Engineer: The binder covers a largely helical surface, edged by loops, where charged side chains lie among hydrophobic ones. That surface belongs to a VapC toxin family PIN domain ribonuclease from Microbacterium, and the binder is a nanobody, numbered sequentially along its chain.

The target sequence is: MILLDTNVLIRLDAVRLPPADVALSAIAYSELQLGVERATDPALRRRRRNELMRLSALLEADWLPFDQAAADGYARLASRVILNRPARARSKDIMLAGHAYALGAAVLTFNPKDFELVSDEVEIIVPELR

The starting nanobody is: QVQLVESGGGLVQAGDSLTLSCAASGRTDSSKVMGWFRQHPGKEREFVASINLEDGSTYYADSVKGRFTISRDDVKNMVYLQMNSLKPEDTAVYYCAAMPGDFDTTSTRLYLYWGQGTQVTVSS

The predicted pose of the binder on its target:
């Protein structure tokens, strides 16, 4: 199982997905939906909303809730990160990694350095391009 | 993929103007949004300005609205940040970045390609 980071989702058309079950996190959804909500131009807002719907349909996957198990995974990872990088410990990167930890999933990301402080507990995979 | 190189940083006095440049090379047609971010000493990178390369629309952080202007030259694959009425608070390392999509342009997490940064120092 691979949990897709938001930076993979916005370039999905160019990504060669590994042969694994794909999962989507409510954390990645929240990042994309924030872009929808921040669009003041109605045409841009519609375009972003349509793209978000297209991603879910294309992957044939639902946005998994950030439930109590995901929150426990986050807290475990963040408790280690907070000692040296308190701002980073509260970032969406570590929340996404905590969700992957709870699912037993790897994180697929173009930016593996964002996860280096937790890569001993969560597998981090960099996608190949087509 | 995409390589970004910033230039034009330096030491200026408060009230001065400065123009930063970002030269893009490689597979530049895969980028949809270009952005400028800055990092103050001991802080995280923060959003400054963005431009959508397809329609030219721009977005600015509140702290720079009316003083900074982002622009582009599609022929030269250049993006610029014109910084007017500079303040000591604008002292930072400035980064150019590129995003292959058009979502929340203020989020560093969505930008895949980053330059090395250029120092801007504004003395009082």
């Amino acid at each position: 199982m691979i949990l897709l980071d938001t930076n993979v989702l916005i370039r999905l058309d160019a990504v060669r997905l590994p042969p694994a079950d794909v999962a989507l996190s409510a954390i990645a959804y929240s990042e994309l939906q924030l872009g929808v909500e921040r669009a003041t131009d109605p045409a841009l807002r519609r375009r972003r909303r349509n793209e978000l719907m297209r991603l879910s349909a294309l992957l044939e996957a639902d946005w998994l809730p950030f439930d109590q198990a995901a929150a426990d995974g986050y807290a475990r990872l963040a408790s280690r990160v907070i000692l040296n990088r308190p701002a980073r410990a509260r970032s969406k990167d570590i929340m996404l990694a905590g969700h992957a930890y709870a699912l037993g999933a790897a994180v697929l990301t173009f930016n593996p350095k964002d996860f280096e402080l937790v890569s001993d507990e969560v597998e981090i995979i960099v996608p190949e391009l087509r | 993929q995409v390589q970004l190189v910033e230039s034009g940083g330096g030491l200026v006095q408060a009230g001065d103007s400065l123009t930063l440049s970002c030269a893009a090379s490689g597979r530049t047609d895969s980028s949809k949004v270009m952005g400028w971010f800055r990092q103050h000493p001991g802080k995280e990178r923060e959003f400054v300005a963005s431009i959508n390369l397809e329609d030219g629309s721009t977005y600015y952080a509140d702290s720079v609205k009316g003083r900074f202007t982002i622009s582009r030259d599609d022929v030269k694959n250049m993006v610029y940040l014109q910084m007017n009425s500079l303040k000591p608070e604008d002292t930072a390392v400035y980064y150019c970045a590129a995003m292959p999509g058009d979502f929340d342009t203020t989020s560093t997490r969505l930008y895949l390609y980053w330059g090395q940064g250029t120092q801007v120092t504004v003395s009082s």

How do the two meet?

Analyst: Mostly through the nanobody's CDR3 loop. It reaches the target's acidic D5, E31 and D93, its hydrophobic I10 and L32, and its basic R11, R38 and R48. All structures and binding changes here are computed predictions, with no measurement to confirm them.

Engineer: What happens with R109->Q, in CDR3?

Analyst: It brings a large predicted loss. The binder's R109 forms salt bridges with target D5, E31 and D93, whereas the glutamine mutant cannot be placed reliably on the target. A neutral amide is probably a poor substitute for a positive charge among these carboxylates. The starting design remains the running best.

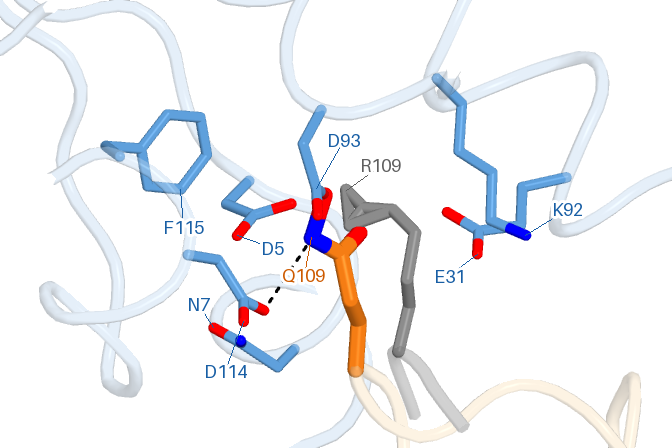
R109->Q near target D5, E31 and D93, with the old side chain gray, the new one orange and target residues blue. Here and below, any dashes link polar atoms that lie close in one sampled model; a bond that most other predictions lack is treated as absent in the text.

Engineer: And S30->Q in CDR1 together with R109->L?

Analyst: This mutant comes out far behind in the prediction. Binder S30 only grazes target R11, while R109 holds the acidic cluster, and with both replaced there is no dependable binding geometry. The lost charge is the likelier cause, given the glutamine result at 109, but the two mutations are not separated.

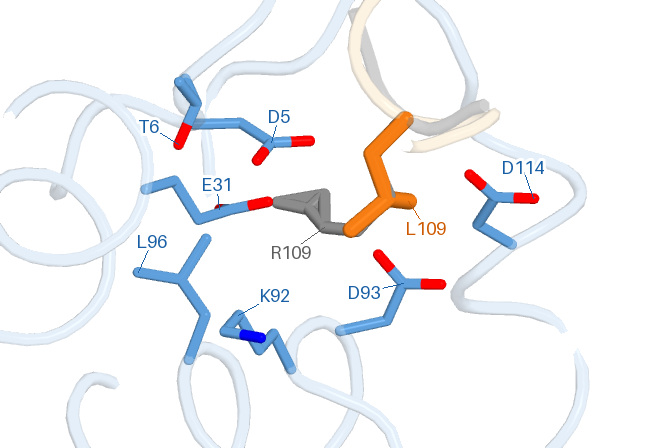
R109->L laid onto the earlier design's pose, near target D5, E31 and D93.

Engineer: How does L112->S, in CDR3, fare?

Analyst: The prediction is essentially unchanged, so the running best stays. Leucine lies against target N7, R11 and F110, and serine keeps only the last. Elsewhere, binder S30 and Y113 gain contacts with target R11, and binder Y111 gains a backbone hydrogen bond to target N111, which may offset the lost packing.

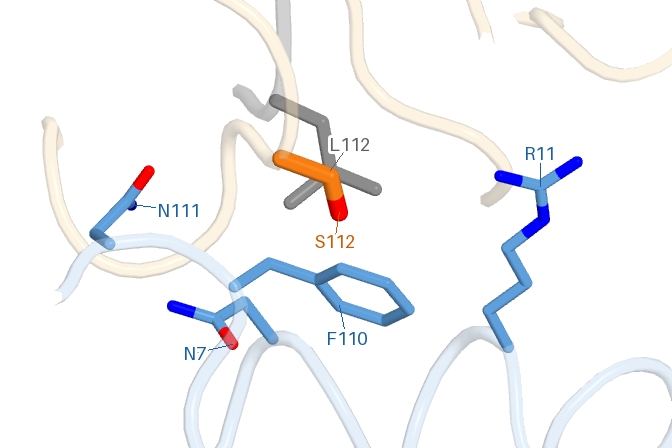
L112->S beside target N7, R11, F110 and N111.

Engineer: What about P100->Q, in the same loop?

Analyst: It comes out level in silico and is not kept. Proline rests on target I10 and R11, and glutamine on R11 alone. Neither the proline ring nor its contact with I10 appears essential.

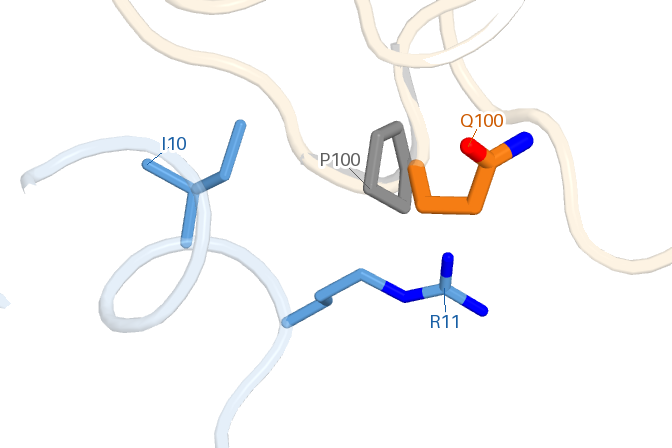
P100->Q beside target I10 and R11.

Engineer: Suppose P100->Y is combined with L112->S.

Analyst: That is a predicted gain, and both mutations enter the running best. Tyrosine lies against target R11, giving up proline's I10 contact, and serine again keeps target F110. In the framework, binder E44 meets target R88, and binder R45 pairs with target D114, though it also nears the like charge of R88. Since the serine alone is neutral, the tyrosine probably matters, by itself or in concert with it. Aromatic rings often sit well against arginine.

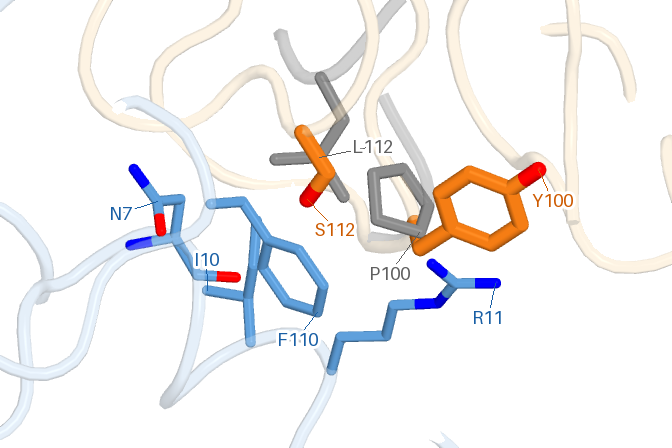
P100->Y and L112->S with target N7, I10, R11 and F110.

Engineer: On that background, what do Y59->W in CDR2 and R109->Y do?

Analyst: The modelled interaction gets much weaker. Beforehand, binder Y59 hydrogen bonds to target R38, and R109 bridges to target D5 and E31. The mutant has no trustworthy placement, so its contacts are unknown. Removing the charge at 109 again fits the loss, although the tryptophan may contribute.

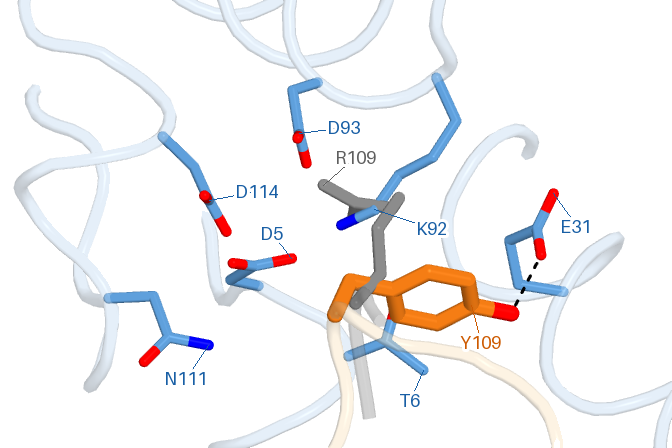
R109->Y near target D5, E31, K92 and D93.

Engineer: What does D102->S, in CDR3, give?

Analyst: It is expected to be a weaker binder. Aspartate makes both a salt bridge and a backbone hydrogen bond with target R48. Serine preserves only the backbone bond, which suggests that the charge pairing is valuable in itself.

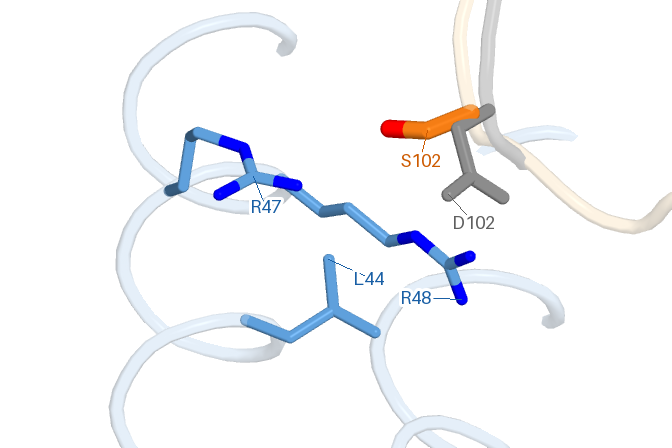
D102->S beside target L44, R47 and R48.

Engineer: And M99->Q, near the start of CDR3?

Analyst: It comes out ahead in the prediction and joins the running best. Both side chains touch target I10. Binder Y100 gains a hydrogen bond to target R11, but binder Y59 and T106 lose theirs to target R38, and binder F103 leaves I10. These contacts do not clearly explain the gain.

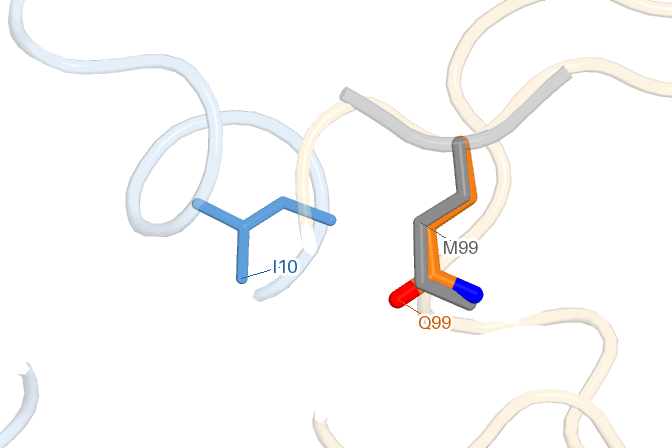
M99->Q next to target I10.

Engineer: How about S107->R, in the middle of CDR3?

Analyst: It underperforms in silico. Serine hardly reaches target E31, while arginine bonds to that residue's backbone and lies along it and target L34. However, the new charge sits near target R38, and despite some added contacts elsewhere, binder R109 loses its bridge to target D93 and binder Y100 its bond to target R11. Repulsion and those losses may outweigh the extra packing.

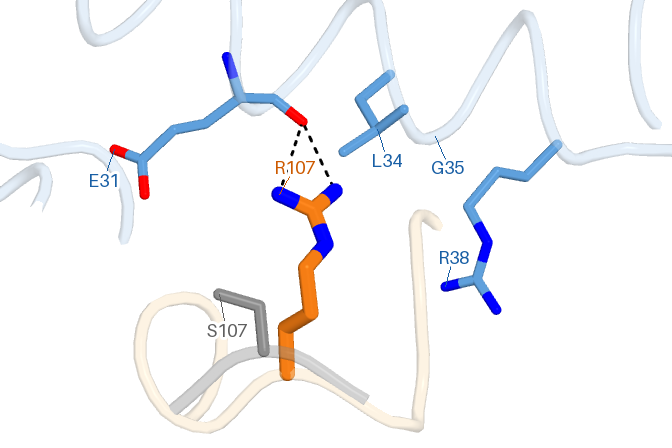
S107->R among target E31, L34, G35 and R38.

Engineer: What comes of D104->Y with L110->F, both in CDR3?

Analyst: A large predicted loss. Tyrosine trades the aspartate's salt bridge with target R38 for packing against L34 and R38. Phenylalanine keeps leucine's contacts with target T6 and E31 and adds I10 and L32. The bridge from binder R109 to target D93 also disappears. Lost charge pairs could be responsible, but this mutant alone cannot apportion the effect.

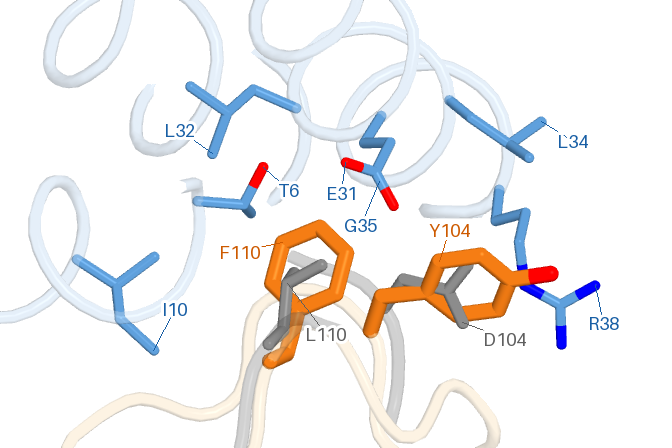
D104->Y and L110->F with target T6, I10, E31, L32, L34 and R38.

Engineer: What is the effect of T106->W, in that same stretch?

Analyst: The modelled interaction weakens. Threonine just brushes target R38, and tryptophan settles against it, but binder D104 loses its salt bridge to that arginine and binder Y100 its hydrogen bond to target R11. The bulky ring seems to displace a more useful partner.

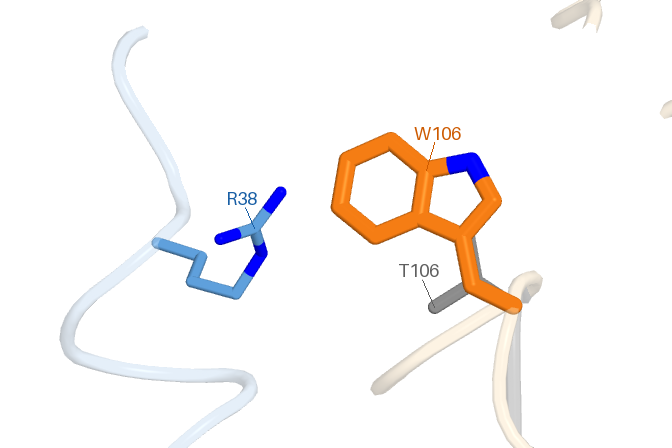
T106->W next to target R38.

Engineer: And Y100->D?

Analyst: This one falls behind in the prediction. Aspartate stays against target R11 and replaces tyrosine's hydrogen bond with a salt bridge, while binder T106 regains its bond to target R38. That looks favorable, so the contacts leave the loss unexplained. Perhaps the ion pair does not repay the cost of stripping water from a carboxylate.

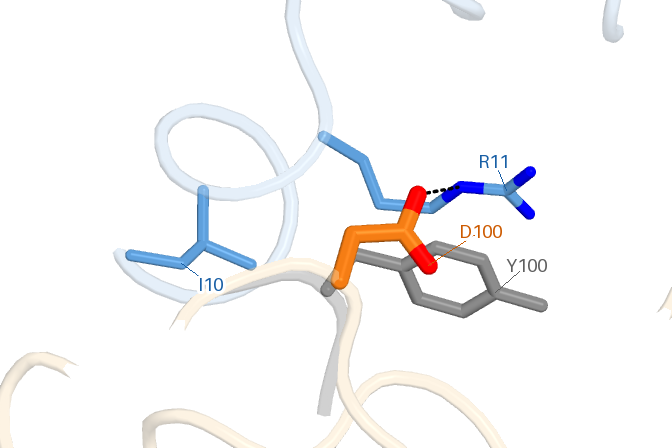
Y100->D beside target I10 and R11.

Engineer: What about L110->R with S112->L, which restores the original leucine at 112?

Analyst: The mutant is expected to be a far weaker binder. In the running best, binder L110 touches target T6 and E31, and binder S112 bonds to the backbone of target N7 and touches target F110. No convincing arrangement emerges after the change. Leucine at 112 is tolerated in the starting design, so suspicion falls on the arginine, without proof.

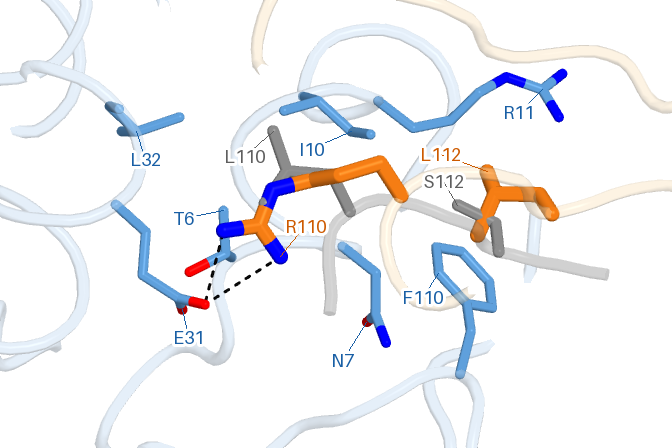
L110->R and S112->L near target T6, N7, E31 and F110.

Engineer: How do F103->M and S107->Y, both in CDR3, do together?

Analyst: They underperform in silico. Methionine retains phenylalanine's contacts with target L32, R48 and E51 and adds a backbone bond to R48, but loses G35. Tyrosine hydrogen bonds to target E31, which serine scarcely meets. Meanwhile, the salt bridges from binder D102 to target R48 and from binder R109 to target D93 vanish. Either mutation might be unsettling the loop.

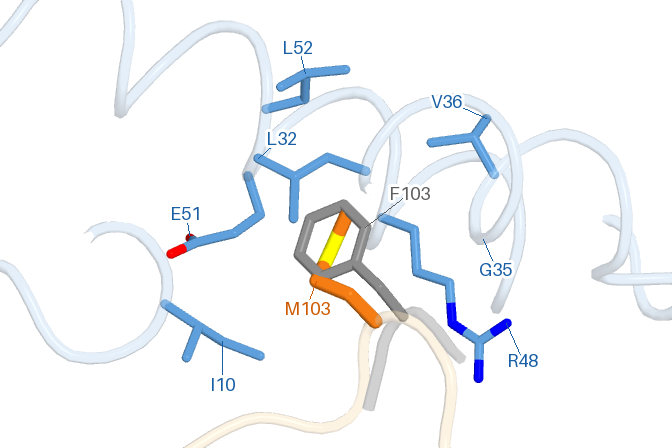
F103->M among target I10, L32, G35, R48 and E51.

Engineer: What does L110->F do by itself?

Analyst: It outperforms the running best in silico and is carried forward. The ring keeps target T6 and E31 and extends to L32. Binder F103 regains target I10 as binder Q99 leaves it, and binder R109 adds a backbone-to-backbone hydrogen bond with target N7. The larger hydrophobic side chain plausibly fills the space better. This also points to D104->Y as the damaging half of the earlier pair.

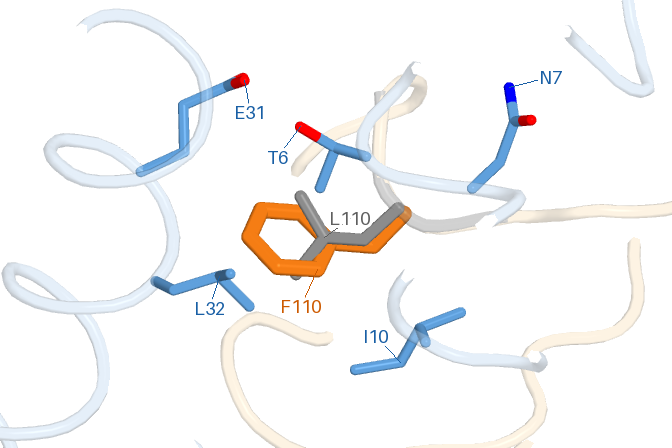
L110->F with target T6, N7, I10, E31 and L32.

Engineer: And F103->D with Y113->L, at the end of CDR3?

Analyst: The predicted loss is large. Phenylalanine contacts target I10, L32, G35, R48 and E51, whereas aspartate keeps only R48, albeit with a salt bridge. Leucine at 113 makes no lasting contact, giving up tyrosine's hydrogen bond to target R11 and its packing against target R11 and F110. Losing either aromatic could be costly.

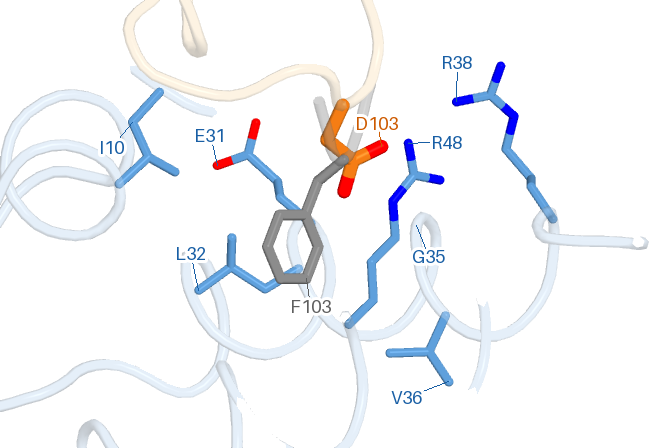
F103->D among target I10, L32, G35 and R48.

Engineer: What happens with F103->R?

Analyst: It lands far behind in the prediction. Phenylalanine nestles between target I10, L32, G35, R48 and E51, but the arginine mutant has no reliable docking position. A positive charge probably suits neither the hydrophobic residues nor the neighboring R48.

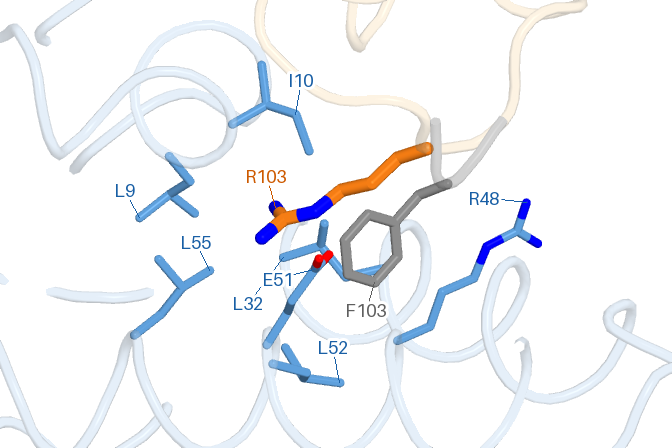
F103->R laid onto the earlier design's pose, near target I10, L32, R48 and E51.

Engineer: And R109->L on its own?

Analyst: The modelled interaction becomes far weaker. Arginine bridges to target D5, E31 and D93, hydrogen bonds to T6 and lies against K92. Leucine offers neither charge nor side-chain hydrogen bonds, and the complex cannot be modelled with confidence. Gains elsewhere apparently cannot make up for leaving the acidic cluster unpaired.

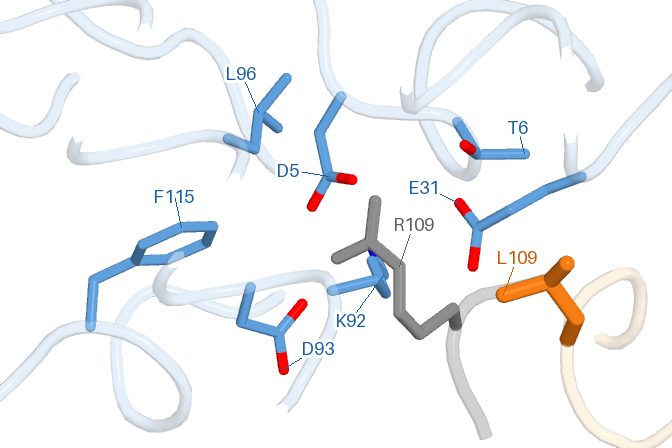
R109->L near target D5, T6, E31, K92 and D93.

Engineer: Which design is best overall?

Analyst: The one carrying M99->Q, P100->Y, L110->F and L112->S. It is expected to be a much stronger binder than the start, and its interface is predicted with confidence.

Its sequence is: QVQLVESGGGLVQAGDSLTLSCAASGRTDSSKVMGWFRQHPGKEREFVASINLEDGSTYYADSVKGRFTISRDDVKNMVYLQMNSLKPEDTAVYYCAAQYGDFDTTSTRFYSYWGQGTQVTVSS

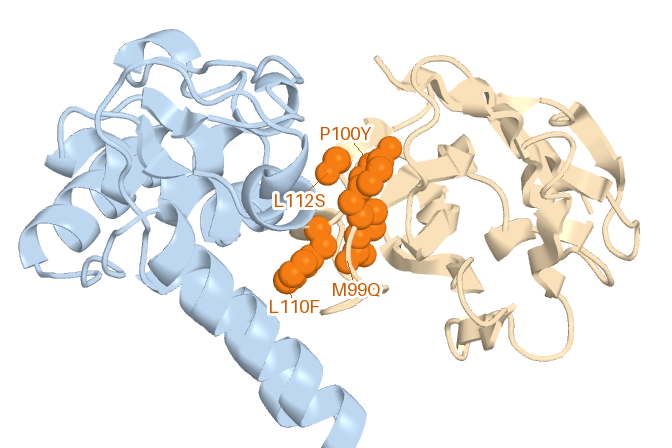
The whole final complex, with the target pale blue, the binder pale orange and side chains that differ from the start as orange spheres.

Engineer: So what does this target want from a binder?

Analyst: The predictions favor a CDR3 anchored by arginine at 109, facing target D5, E31 and D93, and by phenylalanine at 103, against the patch around target I10 and L32. They favor aspartates at binder 102 and 104 to pair with target R48 and R38, and phenylalanine at binder 110 to span target T6, E31 and L32. Tyrosine at 100, against target R11, does well alongside a small serine at 112. Glutamine is preferred to methionine at 99 for unclear reasons, and binder Y113 seems worth retaining, though it is never changed alone.

They disfavor removing the charge at binder 109, placing a charge at 103 or probably at 110, aspartate at 100, and bulky side chains at 106 or 107. On this surface, extra contacts tend not to pay in the predictions when an existing CDR3 salt bridge is lost along the way.